Reading an antibody interface on phosphoserine phosphatase 1

The surface this binder covers on phosphoserine phosphatase 1 from Clostridia is mostly helical, with loops at its edges. It mixes hydrophobic side chains with charged ones of both signs.

Target sequence: MTTRLYIARHGQSEWNLENKIQGIQDTNLTETGIRQAQLLAKRLKSEKIDCIYSSDLKRAHETAQIIAQEFGLEVKKIPELREMSFGVWEGLTAEEINKLYKEIYQLWRINPDKAVIEKAETLKEVQKRILIETYNIIEENRGKNILIVSHGTSIKALILGILGIDLSFYPKIRLDNTSLNIIDIKEDGKAVLVLLNDTCHLRSDV

Starting antibody Fv: VH: QVQLQQWGAGLLKPSETLSLTCGVYGESARYSFSSWVRQPPGKRLEWIGEILYYGMANYHPSLKSRVTISLDMSKNQFSLNLTSVTAADTAVYFCARPGKDFIGALEPWGQGTLVTVSS VL: DIQMTQSPSFVSASVGDRVTITCRASQGVSNGLAWYQQKPGKAPKLVIYAASNLSSGVPSRFSGSGSGTEFTLTISSLQPEDFATYYCQHDYQFWSFGQGTKLEIK

Predicted complex (target, then binder):
């Protein structure tokens, strides 16, 4: 019996539009972000989603709620599905971070698993918490189709962890707002990446 | 509360394989990164490795070539195998798991098993 | 790798004394630092997690503080049961433990 994970990044937020690092700051979806979530909901309607989980941050939870309306499902909020806390980088643009924290920022871009940002989580800490929570969700819902709505950094860490890929590969993955990712978990625990960073629902023909 | 109990042989000869098992017990035991940690006599604690799920184990690089940590989900147990032991592997071996409130710290711990490698 | 260095290595103190133990990381680390108490022949017992949070069932005379490269454990008024070895720990790339601080009766 295969368990299917549907993993989505939240819709566009105000700070995505401003190119600011968000972390655990509780920013709102833009009108574009709401539209993106609606388009993802329409795309997922043909799938048999059995349960929906989200980060408790508004941008992720609201994206999940928009999708859940199409299925008549409740969304279970899980704090362990939050974005990485970026500490002193939160609210800054990449340009501002590069100016104020140049050495750590360059380390983050090349070897993010080794970067320690003041008052932030590390990428490894994020990966551990989201792996623990996700595998408990899988075991509670064996053989079912599970939707998880989370964030850019946390989802990358999750996918790398499930696939047994070193965190040094983090910079090689891109996840767009409302991108859909699909992983199948077999009964023996083997994982298969089925889909990565797919945004076909955002095309103009919808 | 989650409780850990561990067992296995405590006296080995050089070149043998150390084999320990840790049972996980408790009303609401969840999957977590389950660890083996050892403490040589009079020295600091040394992390050996951890396992979350089938095929998801992490090992300390200095031991990676000799260590295997395995999970038996049906029995809620995890095990340690350390091959080609020498006197340097003499230590008290503990199993441990991350706490409910913070996964960066270990609690609970097993009771410990002294493993002695004779000459 | 992060090396965790504790100071002092030994403390000789009396019941009622205030004791401070320092843990230094070889480079800056997150606030994911823990402190353990270990008595001879026993498993370690978690005292402080996430630098400053008191573990369940640990007396309020224990406190933790610090960030970056320097962290402290403080026992405000020693009790007979507090004489033990104390270890700091961080999980940066691997779980790393300090060398320990033995707290003995004067």
């Amino acid at each position: 019996m295969t368990t299917r994970l549907y993993i989505a990044r939240h819709g566009q937020s105000e700070w995505n539009l401003e190119n600011k690092i968000q972390g655990i700051q509780d920013t709102n979806l833009t009108e574009t972000g709401i539209r993106q979530a609606q388009l993802l909901a329409k795309r997922l309607k043909s799938e048999k989603i059995d349960c929906i989980y989200s980060s408790d941050l508004k941008r992720a939870h609201e994206t999940a709620q928009i999708i859940a309306q199409e299925f008549g499902l409740e969304v279970k909020k899980i704090p362990e599905l939050r974005e990485m806390s970026f500490g002193v980088w939160e609210g800054l643009t990449a340009e501002e971070i590069n100016k104020l924290y140049k050495e750590i920022y360059q380390l983050w871009r090349i070897n993010p698993d080794k970067a320690v940002i003041e008052k932030a989580e590390t990428l490894k800490e994020v990966q551990k918490r989201i792996l623990i929570e996700t595998y408990n969700i899988i075991e509670e819902n064996r053989g079912k189709n599970i939707l998880i709505v989370s964030h850019g950094t946390s989802i990358k860490a999750l996918i790398l962890g499930i696939l047994g890929i070193d965190l040094s590969f983090y910079p090689k993955i891109r996840l767009d707002n409302t991108s859909l990712n699909i992983i199948d978990i077999k009964e023996d625990g083997k994982a298969v990446l089925v889909l990565l960073n797919d945004t076909c629902h955002l095309r103009s023909d919808v | 509360q989650v409780q850990l109990q561990q067992w296995g042989a405590g006296l080995l000869k050089p070149s043998e394989t150390l084999s320990l098992t840790c049972g996980v017990y408790g009303e609401s035991a969840r999957y977590s990164f389950s660890s083996w940690v050892r403490q040589p006599p009079g020295k600091r604690l040394e992390w050996i490795g951890e396992i979350l799920y089938y095929g998801m184990a992490n090992y300390h690089p200095s031991l990676k070539s000799r260590v295997t940590i395995s999970l038996d989900m049906s029995k809620n147990q995890f095990s340690l195998n350390l091959t080609s032991v020498t006197a340097a592997d003499t230590a008290v071996y503990f199993c441990a798991r991350p706490g409910k409130d913070f996964i960066g710290a270990l609690e609970p711990w097993g009771q410990g098993t002294l493993v002695t490698v004779s000459s | 790798d992060i090396q965790m260095t504790q100071s002092p290595s030994f403390v000789s103190a009396s019941v009622g004394d205030r004791v401070t133990i320092t843990c230094r990381a070889s480079q800056g680390v997150s606030n994911g630092l823990a402190w353990y108490q270990q008595k001879p022949g026993k498993a370690p017992k978690l005292v402080i997690y996430a630098a400053s949070n008191l573990s369940s069932g640990v007396p309020s005379r224990f406190s933790g503080s610090g960030s970056g490269t320097e962290f402290t454990l403080t026992i405000s008024s020693l009790q007979p049961e507090d004489f033990a070895t104390y270890y700091c720990q961080h999980d940066y790339q691997f779980w790393s433990f300090g060398q320990g601080t033995k707290l003995e009766i004067k």

All structures and binding effects described here come from computation, and none has been measured in a laboratory. Residues are numbered sequentially along each chain, not by an antibody scheme. Binder residues are marked heavy or light, and all others belong to the target. Each variant is compared with the baseline, the best design so far.

What does heavy R30S do in CDR-H1?

Prediction: The swap is computed to be strongly unfavorable. The arginine forms a salt bridge with E133 and rests against N136, whereas the serine variant cannot be placed reliably on the target. Serine probably lacks the reach and charge to hold this spot.

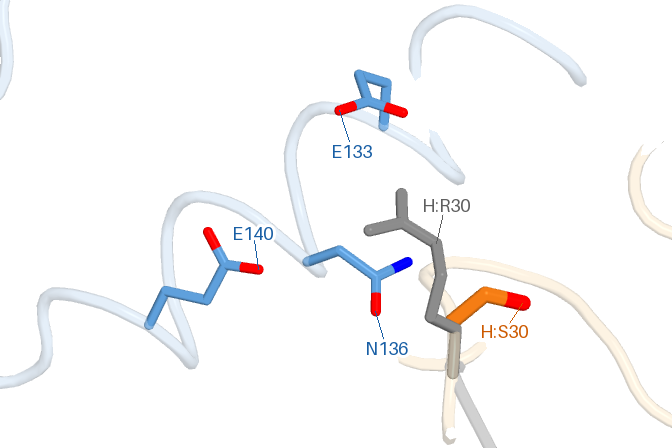
Heavy R30S is overlaid on the baseline pose near E133, N136 and E140, with the old side chain gray, the new one orange and target residues blue. Only one of the repeated predictions is pictured each time, with dashes for its possible hydrogen bonds; the discussion ignores those that don't recur across predictions.

How does heavy Y31L fare next door?

Prediction: It is predicted to be beneficial and becomes the baseline. Tyrosine lies against N136 and E139. Leucine keeps the backbone hydrogen bond to N136 and leans on Y135, whose ring may suit a compact hydrophobic partner.

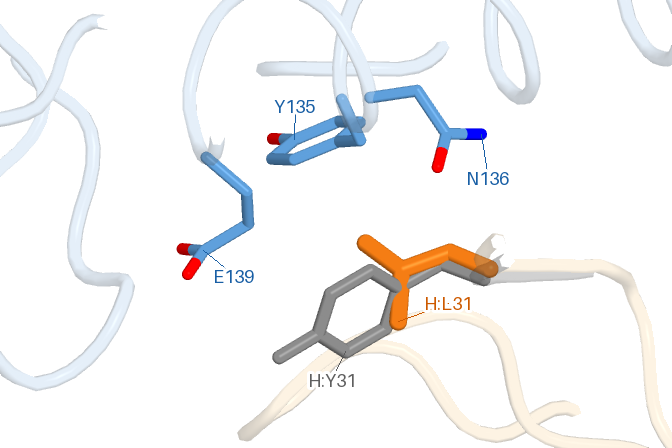
Heavy Y31L is shown with target Y135, N136 and E139.

What about light S30R, in CDR-L1?

Prediction: This swap is predicted to be neutral and is not kept. In this baseline, serine only grazes V116, A120, T122 and E125. Arginine contacts A120 and makes a salt bridge with E125, but such a bridge may only repay the cost of taking two charges out of water.

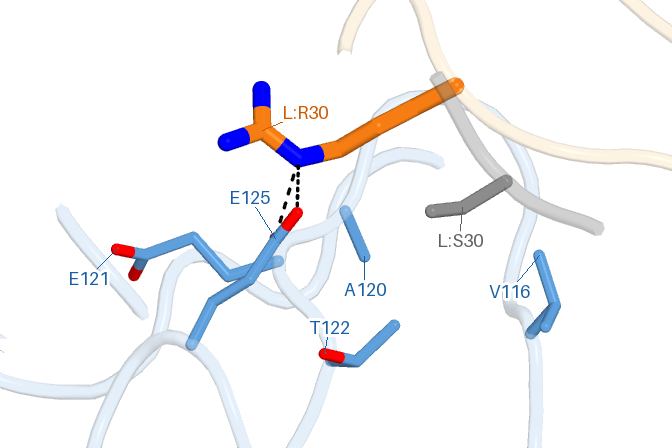
Light S30R appears among target V116, A120, E121, T122 and E125.

What does heavy R30S do with heavy L31 beside it?

Prediction: Again it is computed to be strongly unfavorable. The baseline arginine still engages E133 and N136, and with serine no dependable binding arrangement emerges. The neighboring leucine evidently does not compensate.

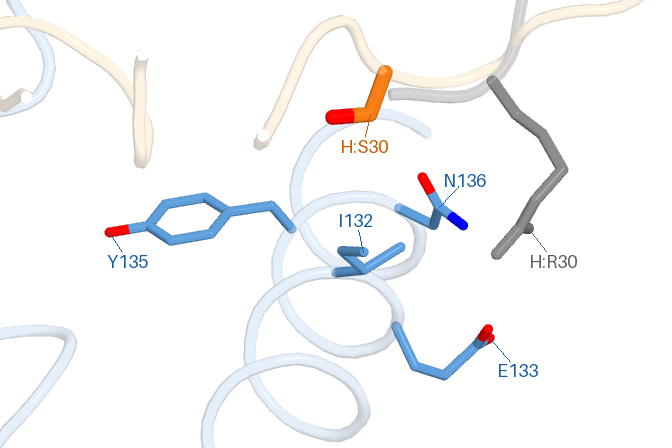
Heavy R30S is drawn with target I132, E133, Y135 and N136.

And heavy R30G?

Prediction: Glycine is predicted to be highly deleterious. It has no side chain to offer E133 or N136, and the binder's placement becomes uncertain. Added flexibility may matter, but loss of the arginine is the simpler explanation for both glycine and serine.

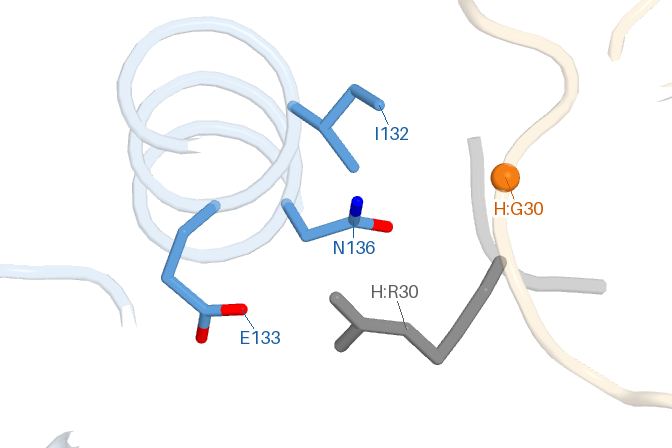
Heavy R30G is overlaid on the baseline pose beside target I132, E133 and N136.

What follows from heavy F33V, further along CDR-H1?

Prediction: The variant is computed to be unfavorable by a wide margin. Phenylalanine lies against K128, L131 and I132, while valine yields no trustworthy pose. Valine is hydrophobic too, but probably too short to cover this patch.

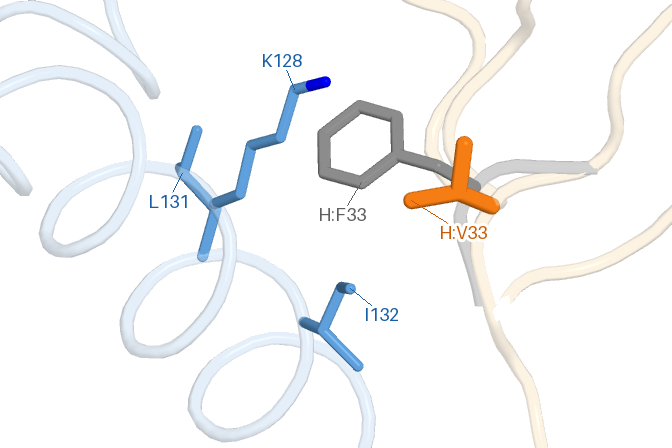
Heavy F33V is shown with target K128, L131 and I132.

How does CDR-H3 respond to heavy P98V?

Prediction: The swap is computed to be favorable and joins heavy Y31L in the baseline. Proline has no consistent contact with the target, and valine only brushes I132, while heavy F33 loses touch with L131. These contacts do not explain the gain, though replacing a rigid proline might let the loop settle differently.

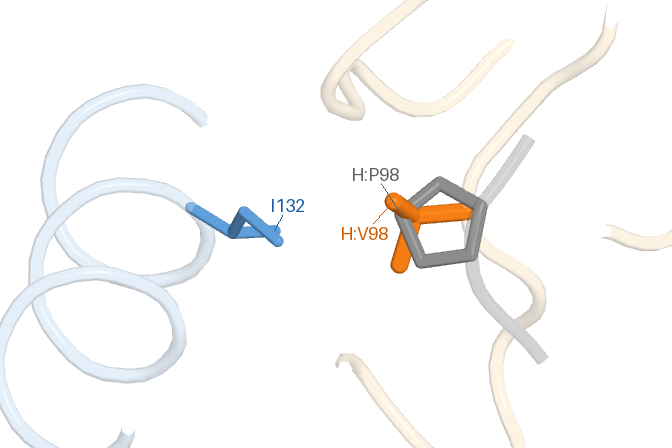
Heavy P98V appears beside target I132.

What happens with heavy L31K, back in CDR-H1?

Prediction: Lysine is predicted to be strongly deleterious. Leucine's contacts with Y135 and N136, including the backbone hydrogen bond, give way to glancing touches on I132 and N136. Heavy R30 also leaves E133 for E139, suggesting that a second positive charge unsettles the loop.

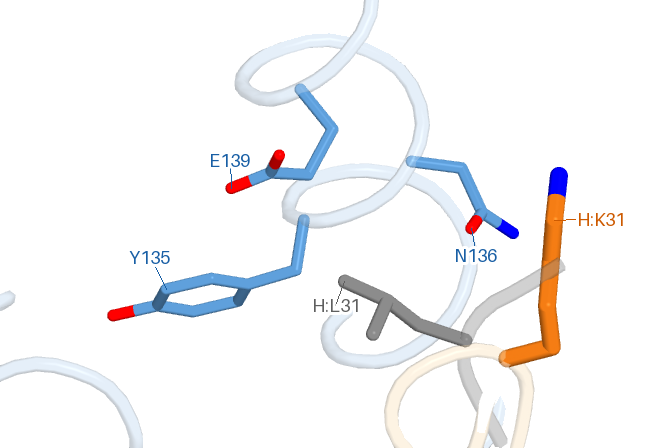
Heavy L31K is drawn with target Y135, N136 and E139.

What is the effect of heavy E50Q in CDR-H2?

Prediction: It is computed to be highly unfavorable. Glutamate forms a salt bridge with K128, but glutamine finds no lasting partner. The binder shifts, gaining some contacts while losing the bridge from heavy R30 to E133 and the hold of heavy L31 on Y135. Since the two side chains are similar in size, charge is the likely cause.

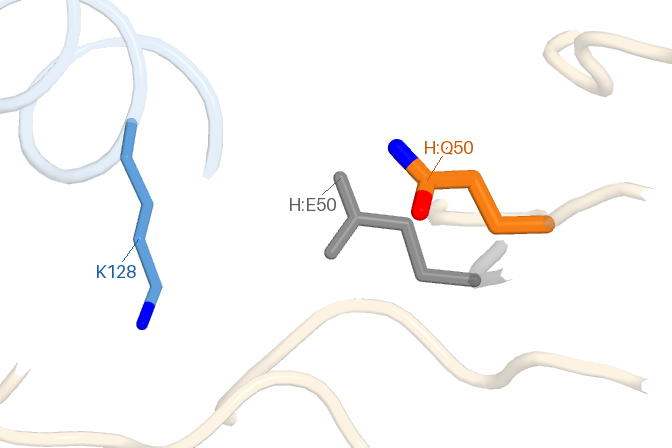
Heavy E50Q is shown beside target K128.

How does heavy L31R compare with the baseline?

Prediction: This variant is predicted to be strongly deleterious. Arginine preserves the contacts with N136 but not with Y135, and heavy R30 again trades E133 for E139. Lysine and arginine thus produce a similar rearrangement, which argues against positive charge here.

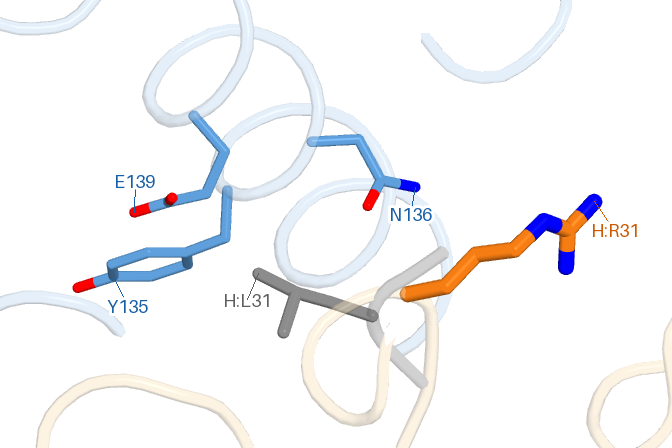
Heavy L31R appears with target Y135, N136 and E139.

What does adding a hydroxyl through heavy F33Y do?

Prediction: The swap is predicted to be neutral, so phenylalanine stays. Tyrosine covers K128 and I132 just as phenylalanine does, although heavy I103 loses contact with K128. The shared ring seems to do the work.

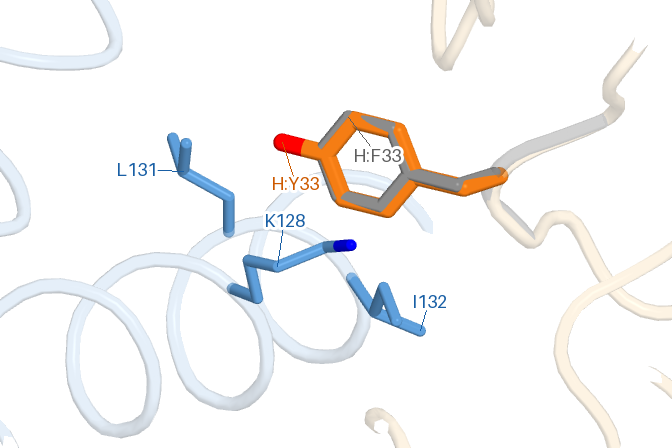
Heavy F33Y is drawn with target K128, L131 and I132.

What comes of heavy L52E, in CDR-H2?

Prediction: It is computed to be unfavorable. Leucine nestles against L131, I132 and Y135. Glutamate keeps only Y135, adding a hydrogen bond to it, and heavy M56 loses both L131 and Y135. The new bond and some fresh contacts nearby apparently cannot offset putting a charge on a hydrophobic patch.

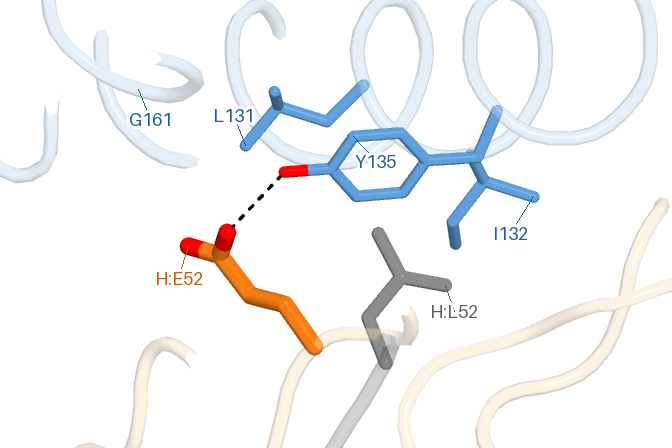
Heavy L52E is shown among target L131, I132, Y135 and G161.

Where does light D91Y, in CDR-L3, leave the design?

Prediction: Tyrosine is predicted to be deleterious. Aspartate forms salt bridges with K124 and K128, whereas the uncharged ring merely skims E125. Light Y92 and light Q93 also lose their hydrogen bonds to K114 and K124, respectively. A new bridge from heavy K100 to target E80 seems insufficient to compensate.

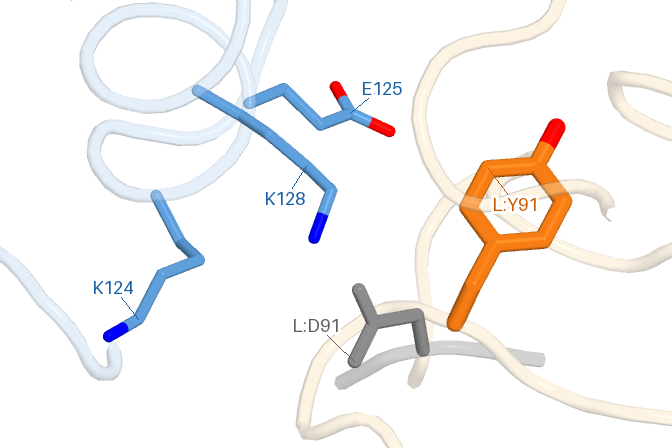
Light D91Y appears near target K124, E125 and K128.

What if heavy F33D places an acid near K128?

Prediction: The result is computed to be strongly unfavorable. The baseline ring covers K128 and I132, but with aspartate the binder has no well-defined position. As with valine, a small side chain probably leaves the patch uncovered, and a charge beside I132 may add to the cost.

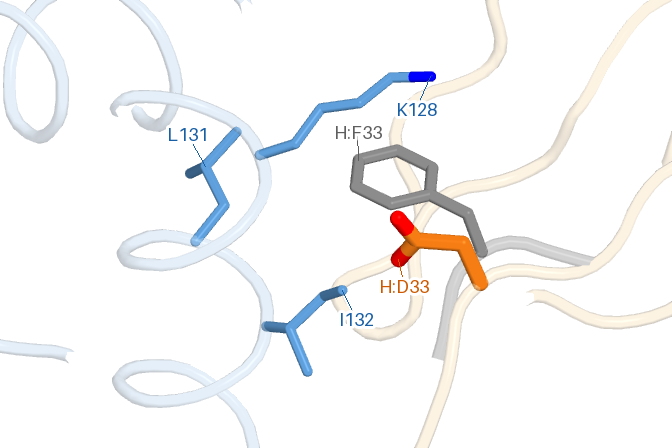
Heavy F33D is overlaid on the baseline pose with target K128, L131 and I132.

How does the larger ring of heavy F33W fare?

Prediction: It is predicted to be neutral, and the baseline stands. Tryptophan keeps K128 and I132, reaches L131 and forms a hydrogen bond to the K128 backbone. Meanwhile heavy L31 stops resting against N136, so gains and losses may cancel.

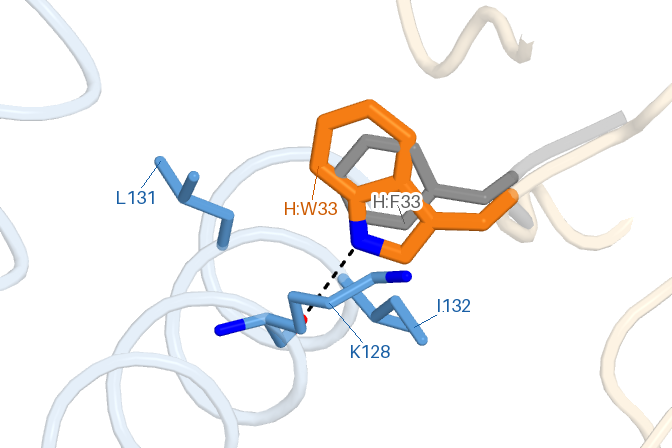
Heavy F33W is drawn with target K128, L131 and I132.

The best design overall carries heavy Y31L/P98V. It is computed to be far more favorable than the start, and its interface is modelled with confidence.

Final sequence: VH: QVQLQQWGAGLLKPSETLSLTCGVYGESARLSFSSWVRQPPGKRLEWIGEILYYGMANYHPSLKSRVTISLDMSKNQFSLNLTSVTAADTAVYFCARVGKDFIGALEPWGQGTLVTVSS VL: DIQMTQSPSFVSASVGDRVTITCRASQGVSNGLAWYQQKPGKAPKLVIYAASNLSSGVPSRFSGSGSGTEFTLTISSLQPEDFATYYCQHDYQFWSFGQGTKLEIK

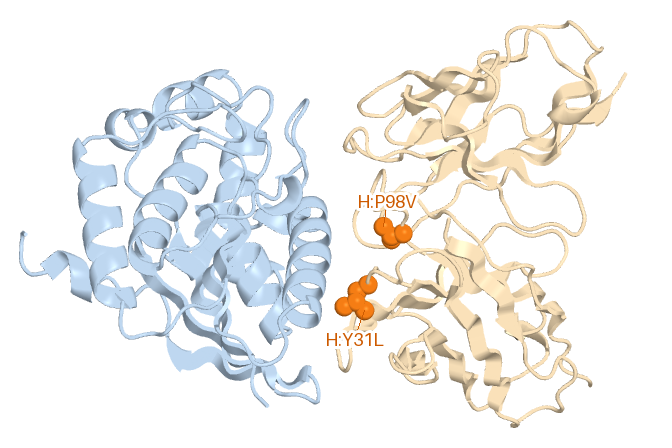
The whole final complex shows the target in pale blue and the binder in pale orange, with the heavy Y31L/P98V side chains as orange spheres.

For this target, the predictions favor a hydrophobic center flanked by matched charges. The patch formed by L131, I132 and Y135 suits an aromatic ring at heavy 33, where phenylalanine, tyrosine and tryptophan do about equally well, and leucines at heavy 31 and heavy 52. Around it, they favor arginine at heavy 30 facing E133, glutamate at heavy 50 facing K128, and aspartate at light 91 facing K124 and K128. Valine is preferred to proline at heavy 98, for reasons the contacts leave open.

The predictions argue against small side chains at heavy 30 or heavy 33, positive charge at heavy 31, an acid at heavy 52, and removing either acid that meets K128. Extra contacts alone, as with arginine at light 30, do not ensure better predicted binding.